Side-chain replacements in a minibinder against a bacterial SnoaL-like domain-containing protein

The target was a bacterial SnoaL-like domain-containing protein.

Target sequence: MSADAPTPDGRPDTRDQRQPGTAIDVVHNFWAEVWQAPHNVDAIDELVTEDFVIISGGTEIHGRAAFKEWVRAFHGAITDIHLEPVDTFQNADGSRVASRWVLTGTNNGFAGTEPDGQQVRMTGTAVWHVLPDGRLTHNYVERNALELLRQLTS

Starting minibinder: GFEGLSEEQRRELRQVAAEMLRAAEEHPVGSPEFRAQARRPQLRFLERARAAARSPEEAERARRALKEVVRPVLEALHERGLFAGL

Predicted complex (target, then binder):
């Protein structure tokens, strides 16, 4: 796992950020397929490595199959999910993508609450590890779960 | 508040909290099993409260009381890191 290196003048290398297949585009496509309509969980098979890991709040879920089940469970708990990227950037060689996002949706029993159909909003951040072939290997996620829980119990 | 709830409703709310905590002992909080177990006593409470309500205001009071019981349970589970997989 190599560390990011800035360009010689310390500025991010921006020459690839708007081209098809840039690391930012890879991550945006992942969200478009999985966390926005039509919520295509099977697209994950082409988007992440078999040994993919998501780390969320210090808990790790290892493997693509387990990740797909986790996503399905999340989709069952909040319906009509739309994750909107707010601010996304990458390191110079595209091996890392960071993003801040806002997730909205309809409560269907998240965290064991009553499936009351209220609209919910949660913010978060993600740092993705991207292979040269464009597949995703890790996602480190921090999200404001407490704010969401308070919405659901007010 | 709990003002205006019957003693039976208050007892049922304490049972909701207890059942949710037991569900968290038996299943990861992010799991479908936890969600099913945790929501069942809540839905039962709401169904009974709706059937007993003589006005929309009584039903809404019961719903708010339930949320007031559920909130500290979920906050306690969150503080223990049990929501880390969500």
């Amino acid at each position: 796992m190599s560390a990011d290196a800035p360009t010689p003048d310390g500025r991010p290398d921006t020459r690839d950020q708007r081209q098809p297949g840039t690391a930012i585009d890879v991550v945006h496509n992942f969200w478009a397929e999985v966390w926005q309509a039509p919520h295509n969980v099977d697209a994950i098979d082409e988007l992440v490595t078999e040994d993919f890991v998501i780390i969320s709040g210090g808990t790790e879920i290892h493997g693509r199959a387990a990740f797909k089940e986790w996503v399905r469970a999340f989709h069952g708990a909040i319906t009509d999910i739309h994750l909107e990227p707010v601010d996304t950037f990458q390191n110079a060689d595209g091996s890392r993508v960071a993003s801040r996002w806002v997730l909205t949706g309809t409560n269907n029993g998240f965290a064991g609450t009553e499936p009351d159909g209220q609209q919910v909003r949660m913010t978060g951040t993600a740092v993705w590890h991207v292979l040269p072939d464009g597949r995703l290997t890790h996602n480190y996620v921090e999200r404001n779960a407490l704010e969401l829980l308070r919405q659901l119990t007010s | 508040g709990f003002e205006g709830l019957s003693e039976e409703q208050r007892r049922e709310l304490r049972q909701v909290a207890a059942e949710m905590l037991r569900a968290a002992e038996e299943h990861p909080v992010g799991s479908p099993e936890f969600r099913a177990q945790a929501r069942r006593p809540q839905l039962r409470f709401l169904e009974r409260a709706r059937a007993a309500a003589r006005s929309p205001e009584e039903a809404e009071r019961a719903r708010r009381a339930l949320k007031e019981v559920v909130r500290p349970v979920l906050e306690a589970l969150h503080e223990r890191g049990l929501f880390a997989g969500l």

All structures and binding outcomes were computed predictions, and none was checked by experiment.

The first candidate carried Phe34Ile in binder helix 2, where the phenylalanine had rested against target Ala111 and Gly112. The predicted consequence was weaker binding. No reliable model of the complex emerged, so the new contacts were unknown, but a short, branched side chain may have covered this target loop less well than a flat ring.

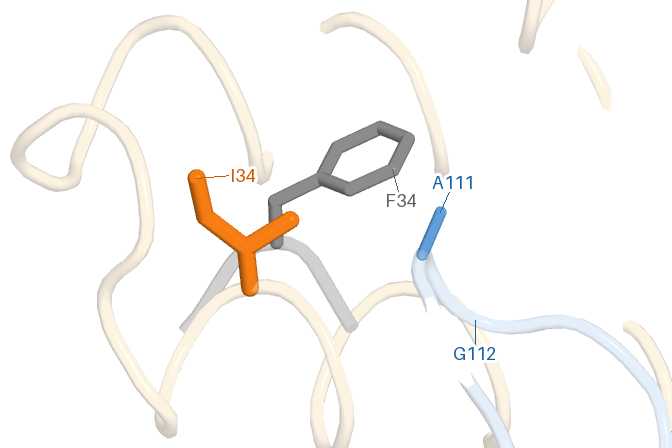
Phe34Ile beside target Ala111 and Gly112, with the old side chain in gray, the new one in orange and target residues in blue. Each close-up shows one of several predicted models, with close polar atoms joined by dashes; the text counts only contacts that most of the models share.

His78Ile altered a helix 3 residue that lay against target Leu146 and Leu149. In its presence, modelled binding appeared essentially unaffected, and the starting design remained the running best. Isoleucine touched the same leucines, suggesting that this contact depended more on nonpolar surface than on the histidine's polar atoms.

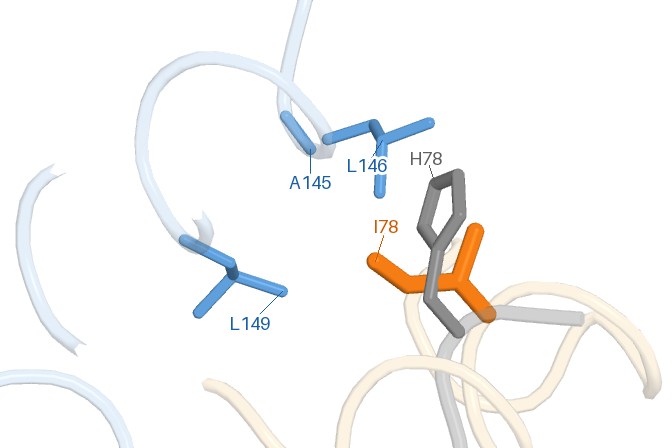
His78Ile with target Ala145, Leu146 and Leu149.

Phe34Tyr added a hydroxyl to the binder ring beside target Ala111 and Gly112. Benchmarked against the running best, this candidate ranked higher for predicted binding and took its place. Tyrosine preserved the packing and formed a hydrogen bond to the Ala111 backbone. Together with the isoleucine result, this suggested that the loop suited an aromatic ring, especially one able to engage its backbone.

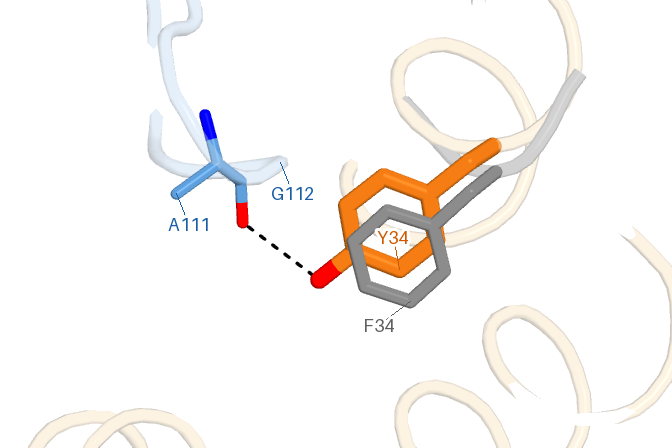
Phe34Tyr with target Ala111 and Gly112.

Leu86Val shortened the binder's C-terminal residue, which had touched target Phe110 and hydrogen-bonded through its own backbone to target Arg143. Predicted binding stayed about level, and the replacement was not kept. Valine only grazed target Phe74 and Arg143, and binder Ala84 lost a backbone hydrogen bond to target Ser56. These particular tail contacts therefore seemed to contribute little.

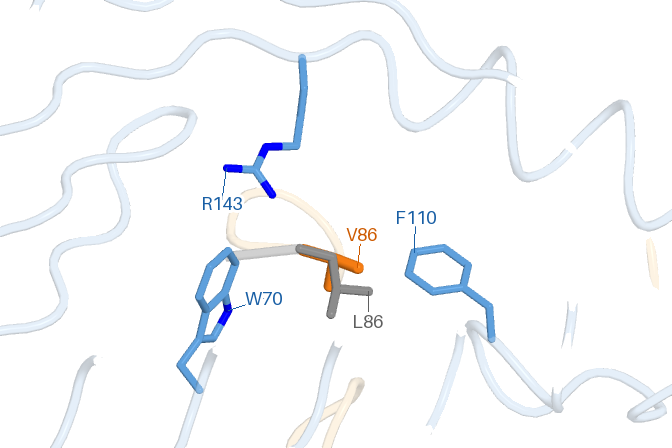
Leu86Val near target Trp70, Phe110 and Arg143.

Arg35Glu reversed a charge in helix 2, where the arginine had hydrogen-bonded to the backbone of target Ala73 and leaned on target Ala77. Computed affinity turned out roughly unchanged, and arginine was retained. Glutamate instead bonded to the backbone of target Ala111 and touched Gly112, while binder Arg39 gained a hydrogen bond to the backbone of target Gly109. The new bonds may have offset the lost ones, which included that between binder Ala84 and target Ser56.

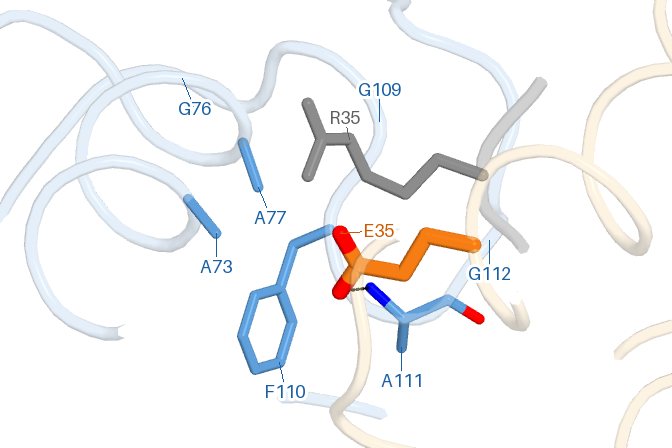
Arg35Glu among target Ala73, Ala77, Ala111 and Gly112.

Ala76Glu placed a charge on binder helix 3, at a position with no persistent target contact. Its predicted effect was to improve binding, and the candidate became the running best. Glutamate made no lasting contact either, although binder Arg71 gained a hydrogen bond to the backbone of target Thr153. An indirect effect on the helix was possible, but the contacts did not establish a cause.

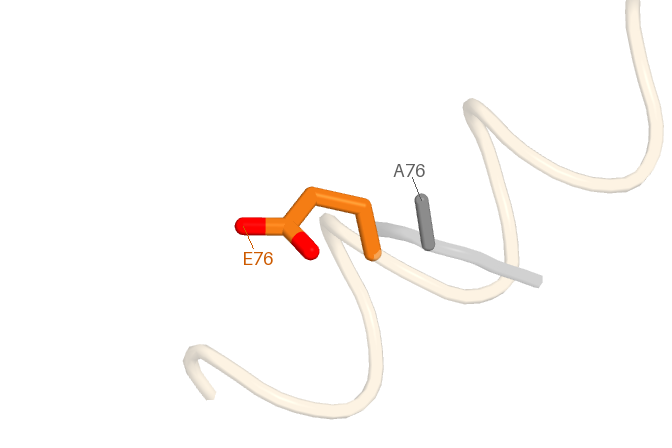
Ala76Glu on the binder, with no target residue close enough to be drawn.

Arg35Ile put a branched hydrocarbon in place of the arginine that reached target Ala73 and Ala77. With this replacement present, modelled binding appeared diminished, and it was set aside. Isoleucine only brushed target Ala77, Gly109 and Gly112. Binder Arg71 lost a hydrogen bond to target Thr153 and binder Leu74 lost contact with target Ala111, although binder Lys67 gained a salt bridge to target Asp116. Unlike arginine or glutamate, the isoleucine side chain could not hydrogen-bond to the target backbone, a plausible reason for the decline.

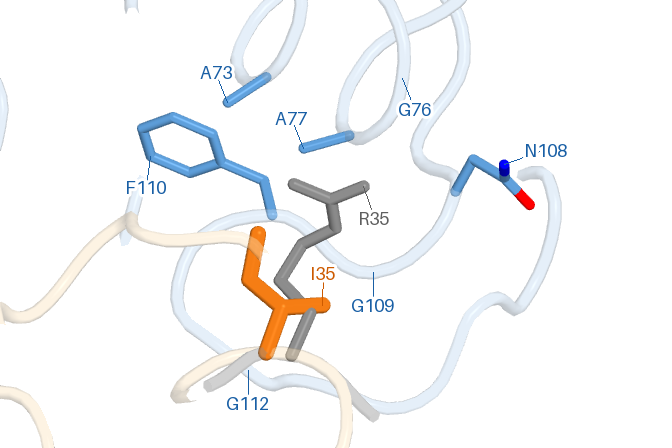
Arg35Ile with target Ala73, Ala77, Gly109 and Gly112.

Leu74Ala trimmed a helix 3 side chain that had packed against target Ala111 and Leu149. Compared with the running best, the candidate ranked far lower for predicted binding and was dropped. The binder could not be placed on the target with confidence. Leucine had probably filled a hydrophobic space between the target's loop and helix that alanine was too small to span.

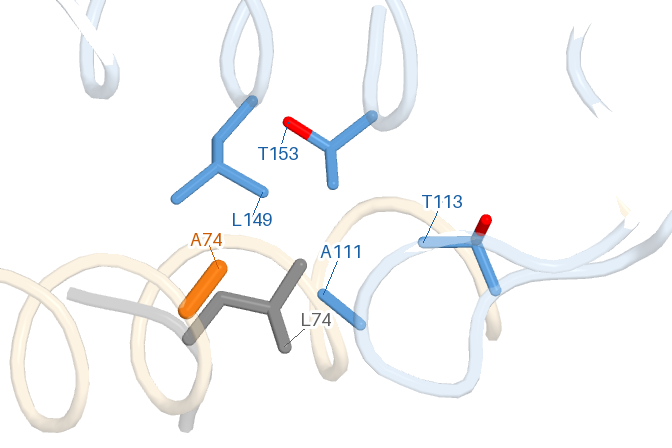
Leu74Ala with target Ala111, Thr113, Leu149 and Thr153.

Lys67Thr changed a helix 3 lysine that had touched target Thr153 and hydrogen-bonded to the backbone of target Ser154. Predicted binding went down, so lysine stayed. Threonine kept the Thr153 contact but lost the bond, presumably for lack of reach. Helix 2 contacts also shifted: binder Tyr34 and Ala38 lost their packing against target Gly112, and binder Leu46 left target Glu114, while binder Arg39 picked up target Thr113 and Glu114.

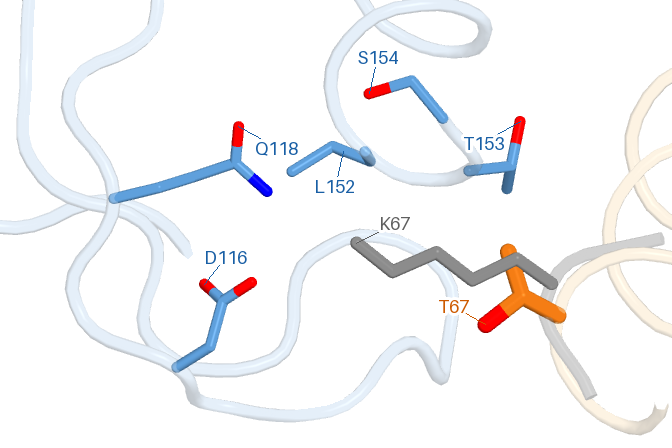
Lys67Thr near target Asp116, Thr153 and Ser154.

Ala59Arg introduced a long, positive side chain early in helix 3, where alanine had made no sustained contact with the target. Computed affinity came out lower, and the replacement was discarded. Arginine did not engage the target either. Binder Ala38, Leu46 and His78 lost contact with target Gly112, Glu114 and Leu149, respectively, while binder Leu86 gained contact with target Trp70. How the replacement led to these distant changes was unclear.

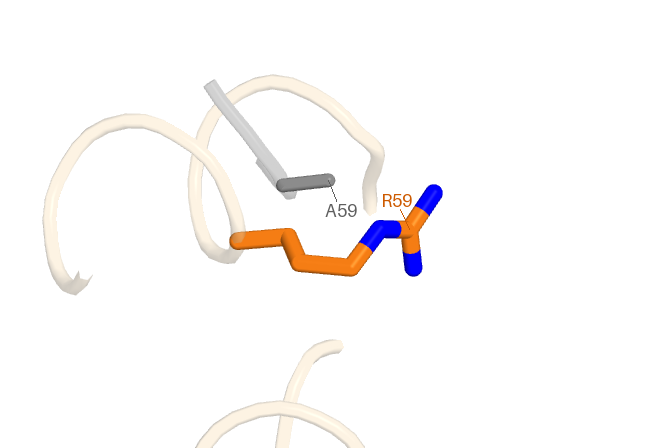
Ala59Arg on the binder, with no target residue near enough to show.

Arg35Tyr substituted a ring for the arginine that bonded to the target Ala73 backbone and lay against Ala77. The consequence was a large fall in predicted binding, and the running best stood. Tyrosine packed against target Ala77, Phe110 and Ala111 but formed no hydrogen bond. Elsewhere, binder Arg39 met target Gly109 and binder Lys67 paired with target Asp116. Added packing apparently could not replace a bond to the target backbone, and the rigid ring may have fitted poorly.

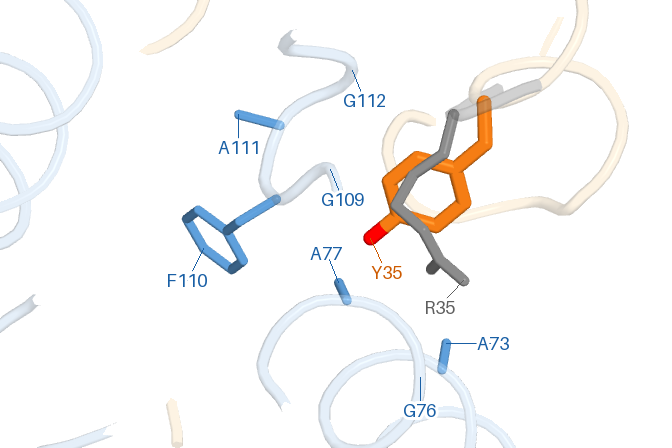
Arg35Tyr among target Ala73, Ala77, Phe110 and Ala111.

The next candidate combined Arg39Val in helix 2 with Ala84Met in the binder's tail. The arginine had touched target Pro115, and the alanine's backbone had hydrogen-bonded to target Trp70. In the presence of both replacements, modelled binding appeared enhanced, and both were carried forward. Valine sat against target Gly112 and Pro115, whereas methionine only skimmed target Ser56, Thr59, Arg143 and Ala145. Binder Met20, Arg35 and Leu43 gained contacts with target Gly112, Gly109 and Pro115, respectively. A closer fit around the target loop was a plausible explanation, but neither replacement was tested alone.

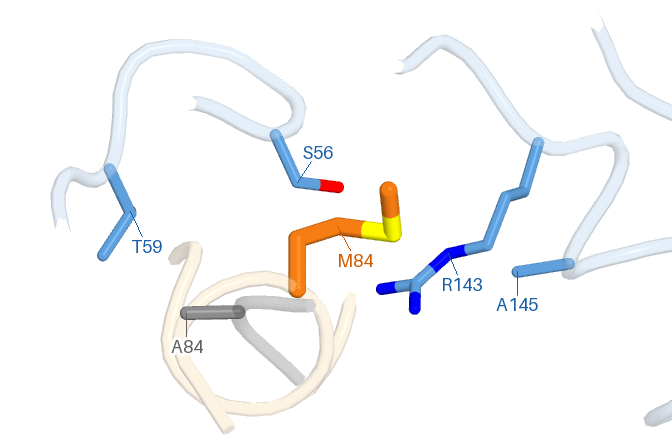
Ala84Met with target Ser56, Thr59, Arg143 and Ala145.

Met84Ser and Leu86Asp together made the tail more polar, replacing the lightly engaged methionine and a leucine that now lay against target Phe74. Set against the running best, the candidate ranked about equally for predicted binding and was not adopted. Serine grazed target Gly57 and Gly58, and aspartate found no stable partner. Binder Met20 lost contact with target Gly112, and binder Arg71 exchanged its bond to the target Thr153 backbone for packing against target Arg150. The tail again seemed tolerant of different side chains.

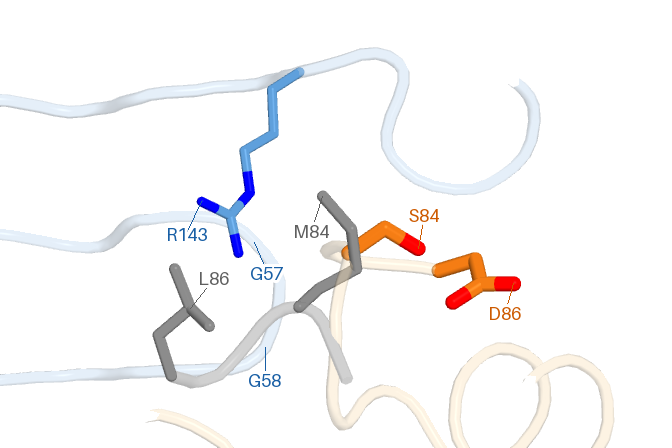
Met84Ser and Leu86Asp near target Gly57, Gly58 and Arg143, with the old binder laid onto the new pose.

Arg35Met and Arg71Asn replaced an arginine on each of helices 2 and 3. Arg35 had bonded to the target Ala73 backbone and touched target Gly76, Ala77 and Gly109, while Arg71 had packed against target Thr153 and bonded to its backbone. Predicted binding dropped sharply, and both arginines were kept. No dependable bound structure was obtained. Losing backbone hydrogen bonds on both helices could have been responsible, but the share of each replacement was unknown.

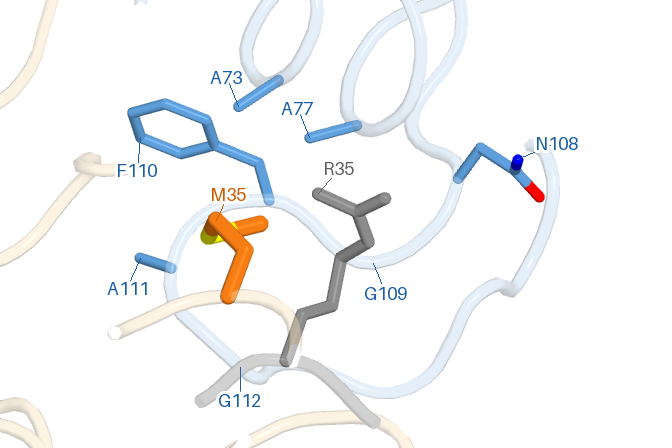
Arg35Met with target Ala73, Ala77 and the loop from Asn108 to Gly112.

Arg40Ala removed a helix 2 charge that had no regular partner on the target. Computed affinity proved about the same, and the running best was unchanged. Alanine likewise made no steady contact, although binder Leu86 gained a backbone hydrogen bond to target Arg143. The arginine thus appeared dispensable for the interface.

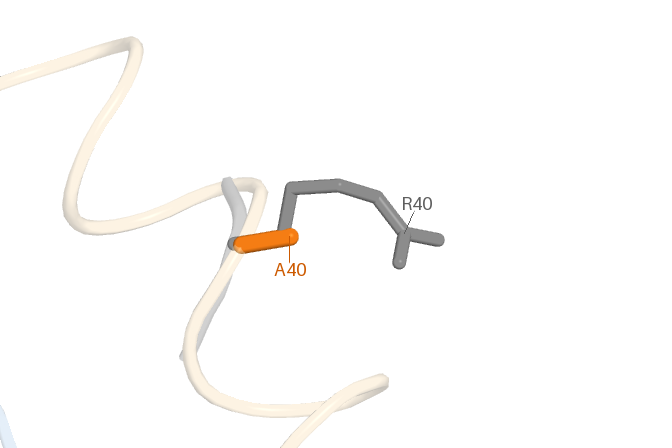
Arg40Ala on the binder, with no target residue within drawing distance.

Phe83Leu reduced a tail side chain that had packed against target Phe110, Ala111, Ala145 and Leu149. The predicted result was improved binding, and the replacement was kept. Leucine made only glancing contact with Leu149. Binder Val29 and Leu66 gained contacts with target Ala111 and Glu114, respectively, while binder Leu74 lost its contacts with target Ala111 and Leu149. The smaller side chain may have let the binder settle differently, but the local contacts did not explain the gain.

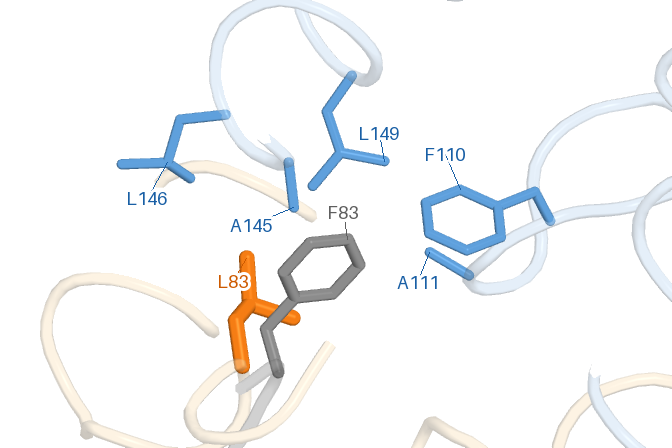
Phe83Leu with target Phe110, Ala111, Ala145, Leu146 and Leu149.

The best design overall carried Phe34Tyr, Arg39Val, Ala76Glu, Phe83Leu and Ala84Met. It ranked far above the start for predicted binding, and its interface was modelled with confidence.

Final minibinder: GFEGLSEEQRRELRQVAAEMLRAAEEHPVGSPEYRAQAVRPQLRFLERARAAARSPEEAERARRALKEVVRPVLEELHERGLLMGL

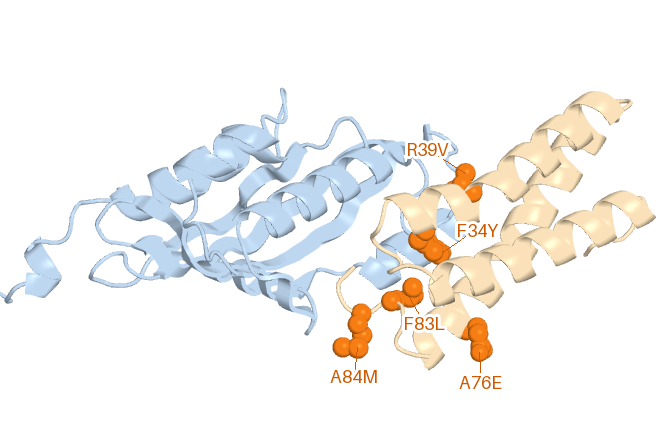
The whole final complex, with the target in pale blue, the binder in pale orange and the side chains that differ from the start as orange spheres.

The predictions favored a binder fitted closely around the target loop from Gly109 to Pro115. At binder position 34 they preferred an aromatic ring able to hydrogen-bond to the loop's backbone. Valine at 39 was favored in combination with methionine at 84. Binder Gln42, bonded to the same loop's backbone, and Arg63, paired with target Glu114, also formed part of the interface but were never varied.

On either side of that loop, the predictions favored flexible polar side chains: arginine at binder position 35, where glutamate was tolerated, and lysine at 67, reaching the target's C terminus. Backbone hydrogen bonding was the likely reason, although Arg35 showed only packing in the final model. Binder Arg71 held target Thr153 but was never replaced alone. Leucine was strongly preferred to alanine at binder position 74, even though its target contacts later disappeared. Leucine at 83 and glutamate at 76 were favored for reasons that seemed indirect, while positions 40, 78, 84 and 86 tolerated change. The choices to avoid, according to the predictions, were isoleucine at 34, isoleucine or tyrosine at 35, arginine at 59, threonine at 67, alanine at 74, and methionine at 35 combined with asparagine at 71.